Mutations in a minibinder designed against FliW

The target is the flagellar assembly factor FliW from Hydrogenibacillus.

Target sequence: MASVDDPVITFRRGLPGFQTYTRWRLFEEAPPFYVLEAAEAPAVALPVANPYAFYPDYAFALPDDVKDRLGPWEAPEDAVVLAVVTVRSPKEASTINLRAPIVVNVRTRLGEQVVLEDVPYSTRMPLFPKRPEPAEGRG

Starting binder sequence: GKEELAKELESLYNRAEKAYKDEDSRAIHRIIAKFLKLAMKYPDEIPDESFDFLIKIYEELLQ

Predicted complex (target, then binder):
């Protein structure tokens, strides 16, 4: 079980759209879904999820400068990866941002949203898989 | 099963209506997280209307 349920995670570079809020709390409301709330303004919040619950093959290399900023690292389980979710109707329009994951070091309580380069992921990956159509279903 | 889902949805609807009435933006994020978990657990059993209702409240509280 990750220890990201501590009250404050510091995002020294902020989060996109909320650059002035650097202190956030992660609430484990309904895993794999969570809520990141700004500590100074709890009404400012981001729905996030564990991306591996939706895309088990999700993988990326953390850039070295990001790894240094979030360090020190002592164990692989220090890393928690979250992805921003955009909730839409119908549910198949809901998306998860796999291109810019939020990476948290639970030991240092530091986090950063990282824009990945040279990856096959977008900011708007489907959150819920579409139902497979029958073999000849065209609509 | 289905009785449990119906109970959970009714609870979420009631909580969402209260959050809307109270203008409680903090509560709606938590309601949406639980709703998304239900949608994941019961992928074909949640009506689109439930998504429409909760998403509309969510968007209006975040304006």
């Amino acid at each position: 079980m990750a220890s990201v349920d501590d009250p404050v995670i510091t995002f020294r570079r902020g989060l996109p759209g909320f650059q002035t809020y650097t202190r956030w709390r992660l609430f484990e409301e309904a895993p794999p879904f969570y809520v990141l709330e700004a500590a100074e303004a709890p009404a400012v919040a981001l729905p996030v999820a564990n991306p591996y619950a939706f895309y088990p093959d999700y993988a990326f290399a953390l850039p070295d400068d990001v790894k240094d900023r979030l360090g020190p690292w002592e164990a692989p389980e220090d890393a928690v990866v979250l992805a921003v979710v955009t909730v839409r109707s119908p549910k198949e329009a809901s998306t998860i941002n796999l291109r810019a994951p939020i990476v948290v070091n639970v030991r240092t309580r530091l986090g950063e949203q990282v824009v990945l380069e040279d990856v096959p992921y977008s900011t708007r990956m489907p959150l819920f898989p579409k139902r497979p159509e029958p073999a000849e279903g065209r609509g | 099963g289905k009785e449990e889902l119906a109970k959970e949805l009714e609870s979420l609807y009631n909580r969402a209506e209260k959050a809307y009435k109270d203008e409680d933006s903090r509560a709606i994020h938590r309601i949406i997280a639980k709703f998304l978990k239900l949608a994941m657990k019961y992928p074909d059993e949640i009506p689109d209307e439930s998504f429409d209702f909760l998403i509309k409240i969510y968007e209006e509280l975040l304006q």

All structures and binding effects described here are computed predictions, not measurements.

Step 1. The binder mutation His29→Phe ranks far worse than the starting design, which remains the parent sequence. In helix 2, His29 rests against target Val35 and Ala45, whereas phenylalanine meets target Val35 and Pro47. Binder Arg26, Leu36 and Met40 also lose contact with target Glu37, Val87 and Phe33, respectively, suggesting that the larger, nonpolar ring changes how the helix sits.

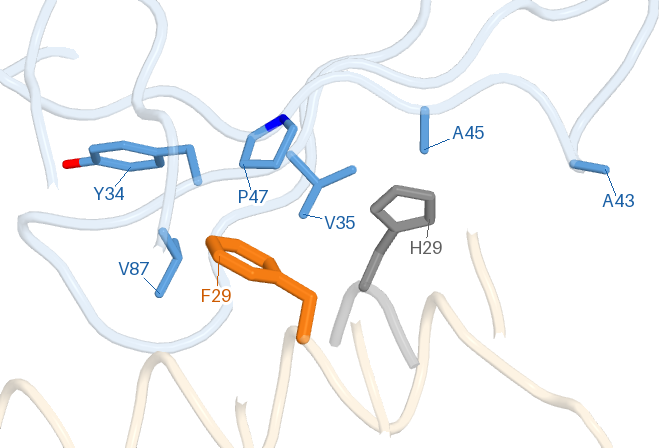
His29→Phe near target Val35, Ala45 and Pro47, with the old side chain gray, the new one orange and target residues blue. These views use one predicted model apiece and draw its polar contacts as dashes; the text counts only contacts that most of the models share.

Step 2. With Met40→Glu, predicted affinity decreases. Met40, in helix 2, lies against target Pro32, Phe33 and Phe54, and glutamate retains only the Phe54 contact. A carboxylate is probably a poor replacement for a flexible hydrophobic side chain on this nonpolar patch.

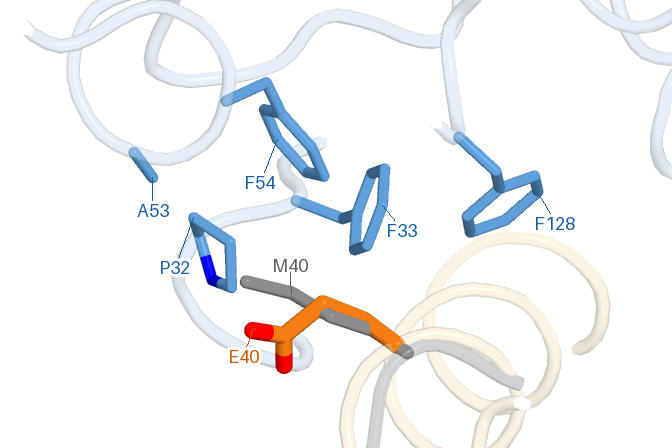
Met40→Glu beside target Pro32, Phe33 and Phe54.

Step 3. Arg30→Asn scores far below the parent sequence. From helix 2, arginine forms salt bridges with target Glu29 and Glu37. The short, neutral asparagine still touches Glu29 but forms neither bridge. Binder Lys34 now pairs with target Glu29, apparently without compensating for the loss.

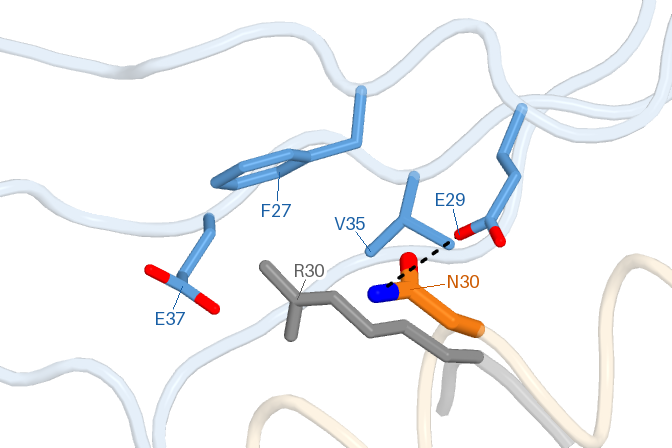
Arg30→Asn with target Phe27, Glu29 and Glu37.

Step 4. Ile32→Phe/Leu36→His is predicted to impair binding greatly. In the parent sequence, both helix 2 residues touch target Val87, and Leu36 also meets target Phe33 and Phe128. The variant cannot be placed reliably on FliW, so its contacts are unknown. Added bulk or polarity could disrupt this hydrophobic cluster, but the two effects cannot be separated.

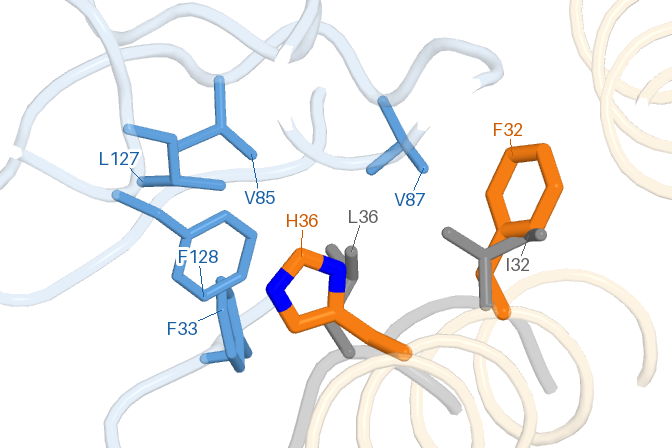
Ile32→Phe/Leu36→His near target Phe33, Val87 and Phe128.

Step 5. Lys37→His/Tyr58→Phe ranks better and becomes the parent sequence. In helix 2, His37 keeps lysine's contact with target Ala30 and its hydrogen bond to the backbone of target Pro31, but no longer packs against that proline. In helix 3, Tyr58 only grazes target Pro47, and Phe58 has no persistent target partner. Binder Arg30 exchanges target Glu29 for Phe27, while binder Arg26 loses its salt bridge to target Glu37. These contacts do not explain the gain, and neither mutation can be credited alone.

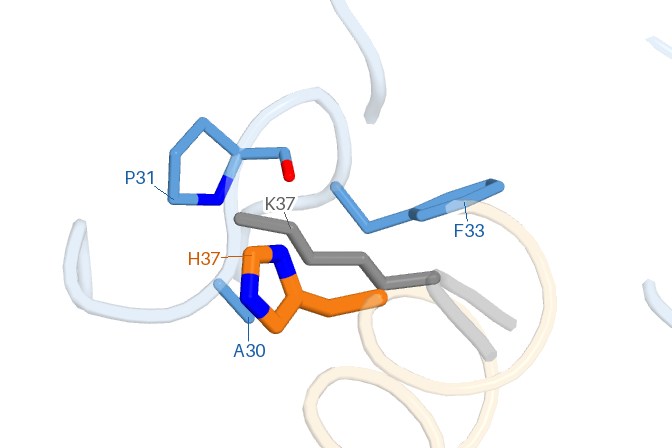
Lys37→His beside target Ala30, Pro31 and Phe33.

Step 6. Leu36→Tyr sharply decreases predicted affinity. Tyrosine preserves leucine's contacts with target Phe33 and Val87, reaches target Leu127 and hydrogen-bonds to target Ser94. The added contacts do not account for the result, though a large ring with a polar tip may be costly to accommodate in a site that suits leucine.

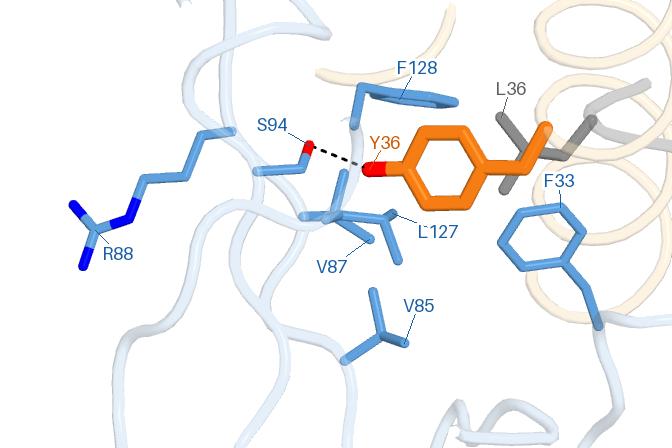
Leu36→Tyr among target Phe33, Val87, Ser94 and Leu127.

Step 7. Glu59→Leu is predicted to improve binding and is carried into the parent sequence. The helix 3 glutamate only brushes target Val87, Arg88 and Ser89, whereas leucine settles against Arg88. Arginine has a nonpolar stretch as well as a charged tip, so hydrophobic packing plausibly offers more here than an acid that forms no salt bridge.

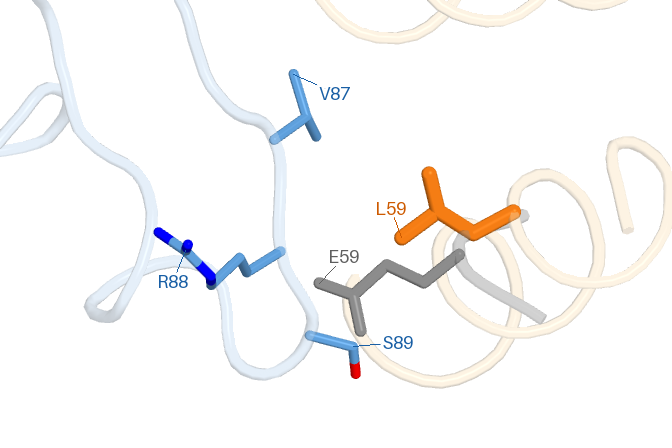
Glu59→Leu next to target Val87, Arg88 and Ser89.

Step 8. His29→Phe/Met40→Ile scores below the parent sequence. Phe29 keeps the contacts with target Val35 and Ala45 and adds Pro47, while Ile40, like methionine, touches target Pro32, Phe33 and Phe54. No lost contact explains the decline. It is consistent with the penalty for Phe29 in step 1, but the effect of isoleucine is not isolated.

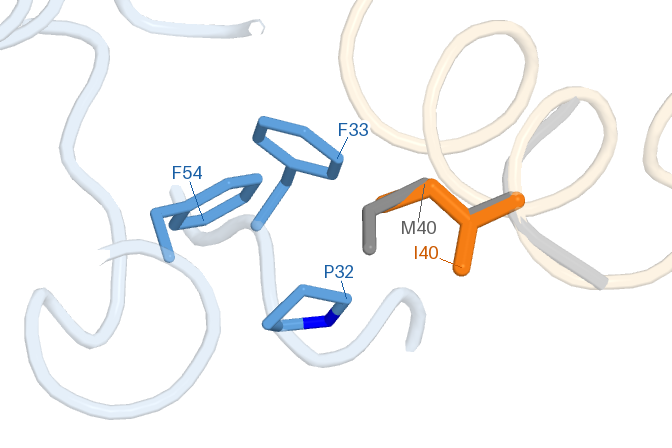
Met40→Ile with target Pro32, Phe33 and Phe54.

Step 9. Arg30→Glu ranks far worse. Both side chains touch target Phe27, but glutamate loses the salt bridge to target Glu37 and brings negative charge to an acidic region. Binder Arg26 pairs with Glu37 instead, without rescuing the design. Together with step 3, this points to a preference for positive charge at position 30.

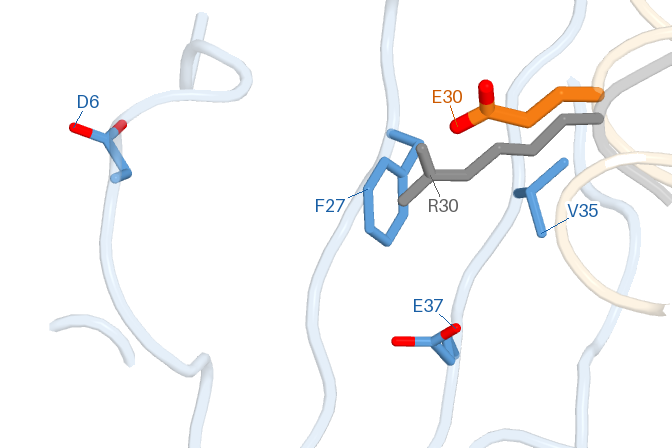
Arg30→Glu near target Phe27, Val35 and Glu37.

Step 10. Asp52→Glu leaves predicted affinity essentially unchanged and is not retained. At this helix 3 position, either acid touches target Pro90, hydrogen-bonds to the backbone of target Lys91 and lies near the like-charged target Glu92. Asp52 bonds to target Ser89 through its own backbone, and Glu52 also hydrogen-bonds to that serine. The extra methylene seems to be tolerated because the partners stay the same.

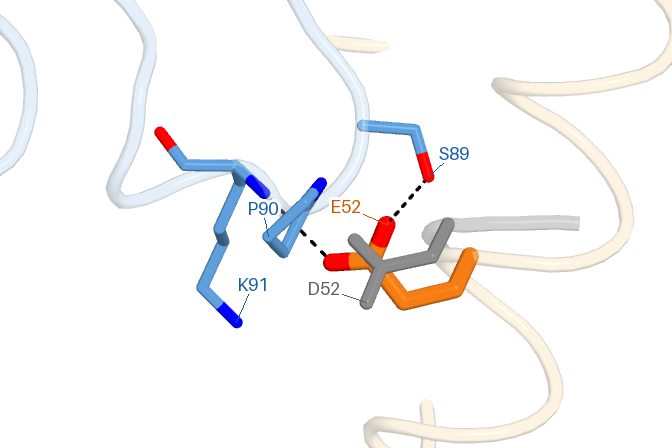
Asp52→Glu beside target Ser89, Pro90 and Lys91.

Step 11. For Ile55→Phe/Leu59→Ile, predicted affinity decreases steeply. In helix 3, Phe55 keeps isoleucine's contacts with target Val87 and Ser89 and adds Arg88, while Ile59 loses leucine's hold on that arginine. Binder Leu36 parts from target Val87, and binder Asp52 loses both its backbone hydrogen bond to target Ser89 and its contact with target Pro90. The new shapes may disturb the fit along this target loop, with either mutation or both responsible.

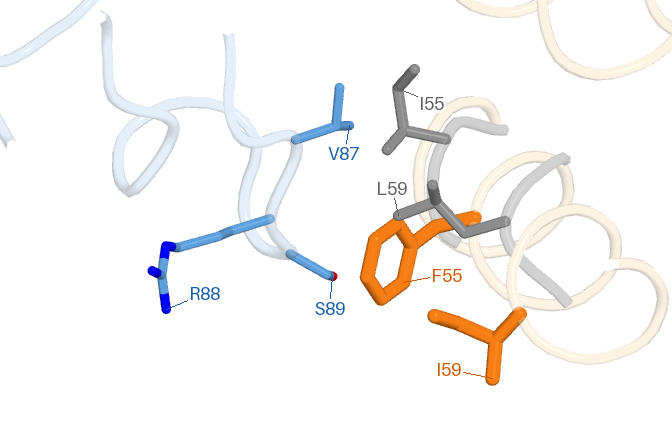
Ile55→Phe/Leu59→Ile along target Val87, Arg88 and Ser89.

Step 12. Asp44→Ala/Asp52→Glu scores about level with the parent sequence, which is kept. Position 44 lies in a binder loop, where neither aspartate nor alanine makes a lasting target contact in this background. Glu52 again keeps aspartate's partners, target Ser89 through Glu92. Given step 10, the Asp44 side chain appears to contribute little.

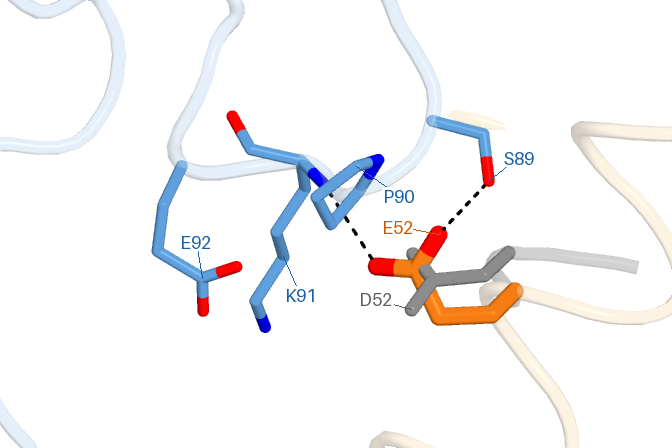
Asp52→Glu with target Ser89, Pro90, Lys91 and Glu92.

Step 13. His29→Phe/His37→Lys is predicted to impair binding severely. In the parent sequence, His29 contacts target Val35 and Ala45, and His37 engages target Ala30 and the Pro31 backbone. The variant's modelled position is too uncertain to assign contacts. Phe29 is the likelier cause, since it is unfavorable alone in step 1, but the return to lysine may contribute.

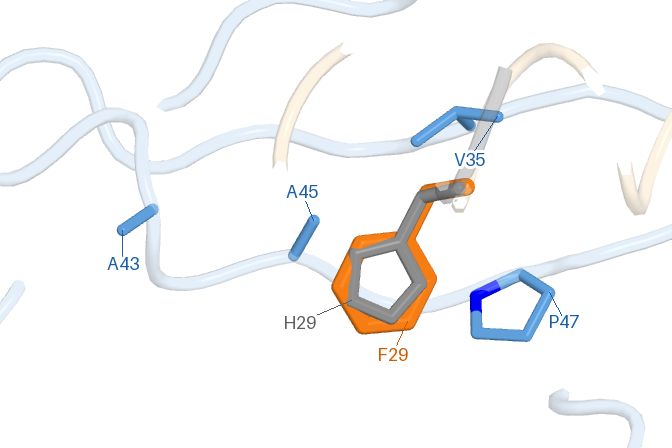
His29→Phe near target Val35, Ala45 and Pro47.

Step 14. His37→Asp ranks worse than the parent sequence. Aspartate still touches target Ala30 but loses the hydrogen bond to the backbone of target Pro31. Unlike histidine and lysine, it cannot ordinarily donate to a backbone carbonyl, and its negative charge may also be unwelcome near the target's acidic residues.

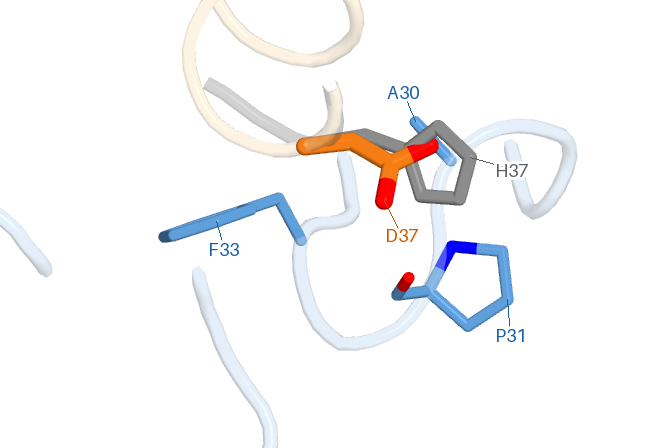
His37→Asp next to target Ala30, Pro31 and Phe33.

Step 15. With Asp48→Tyr, predicted affinity decreases. Asp48, in helix 3, forms a salt bridge with target Lys91 despite lying close to target Glu92. Tyrosine merely rests against the lysine. The charge pair appears to be worth more than the new packing and any relief from repulsion.

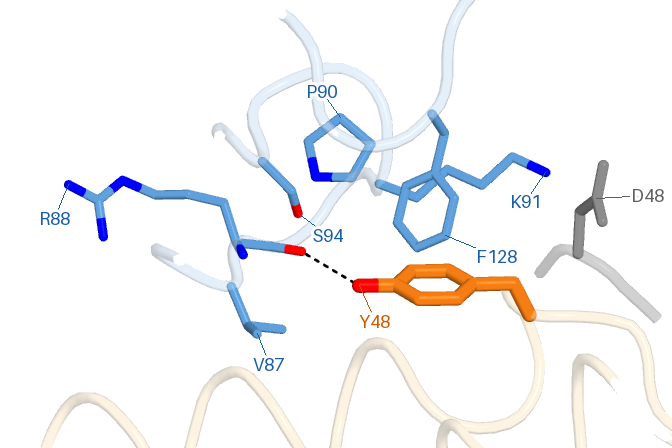
Asp48→Tyr near target Pro90, Lys91 and Phe128, with the old binder superimposed on the new pose.

Step 16. Phe51→Leu/Leu59→Tyr scores far below the parent sequence. Phe51, in helix 3, spans target Lys91 and Phe128, whereas the smaller leucine reaches only Lys91. Tyr59 replaces steady packing against target Arg88 with glancing contacts to Val87 and Arg88. Both positions lose packing, so either could underlie the decline.

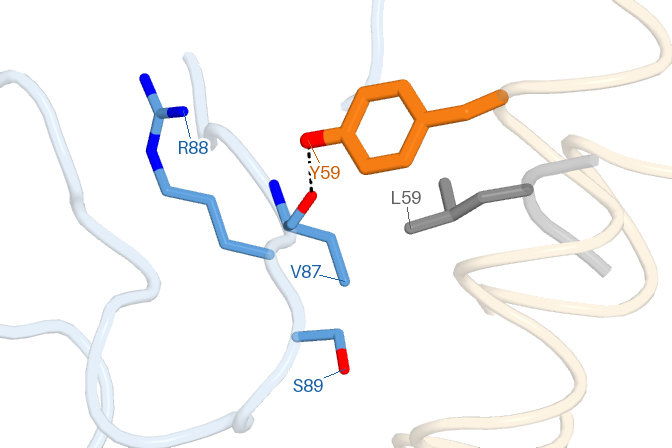
Leu59→Tyr beside target Val87, Arg88 and Ser89.

Step 17. Arg30→Gln/Asp48→Glu ranks much worse. Gln30 loses the salt bridge to target Glu37 and only skims target Phe27 and Val35. Glu48 loses the bridge to target Lys91 while staying near target Glu92, so conserving the charge does not conserve the interaction. The result fits the other Arg30 replacements, although the share due to Glu48 is unknown.

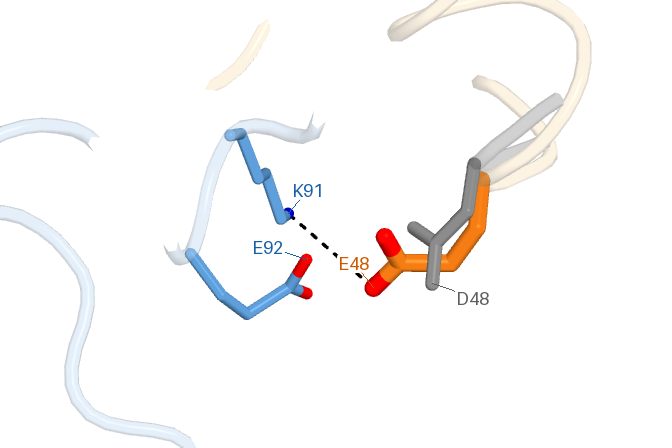
Asp48→Glu with target Lys91 and Glu92.

Step 18. Arg26→Lys/His37→Lys ranks about the same, and the parent sequence stands. In helix 2, Lys26 keeps arginine's contact with target Glu37 but not with target Pro42. Lys37 touches target Ala30 without the hydrogen bond to target Pro31. Unless the mutations offset each other, neither lost interaction is essential, which suggests that charge contributes to the penalty for Asp37 in step 14.

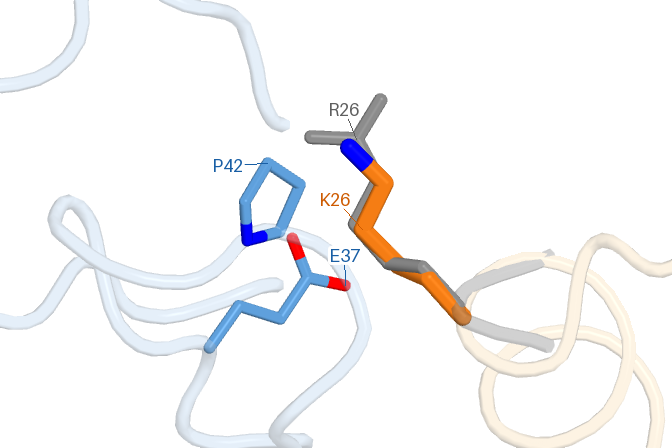
Arg26→Lys near target Glu37 and Pro42.

The best design is that of step 7, carrying Lys37→His/Tyr58→Phe/Glu59→Leu. It ranks far better than the starting design, and its interface is predicted with confidence.

Final binder sequence: GKEELAKELESLYNRAEKAYKDEDSRAIHRIIAKFLHLAMKYPDEIPDESFDFLIKIFLELLQ

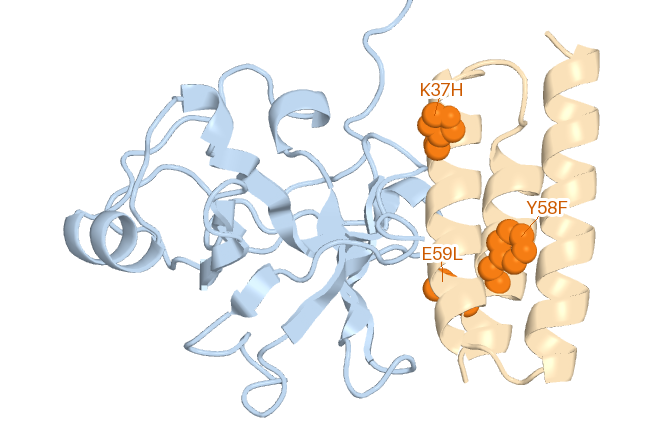
The final complex, with the target pale blue, the binder pale orange and the side chains changed by Lys37→His/Tyr58→Phe/Glu59→Leu as orange spheres.

The predictions favor a binder whose helices 2 and 3 present closely fitted hydrophobic side chains flanked by salt bridges. On helix 2, they favor Arg30 opposite target Glu37, His29 against target Val35 and Ala45, aliphatic Ile32 and Leu36 around target Val87, and a hydrophobic residue such as Met40 on target Pro32, Phe33 and Phe54. Histidine or lysine appears acceptable at binder position 37. On helix 3, they favor Asp48 paired with target Lys91, either acid at position 52, and nonpolar Phe51, Ile55 and Leu59 along the target loop from Val87 to Lys91. Support for binder Ile32, Phe51 and Ile55 comes only from contacts and paired mutations.

The predictions disfavor neutral amides or an acid at binder position 30, acids at 37 or 40, and phenylalanine at 29 or tyrosine at 36 or 48. A larger aromatic ring often reaches new target residues, but at these sites predicted affinity is better served by a side chain that preserves the existing fit and charge pairing.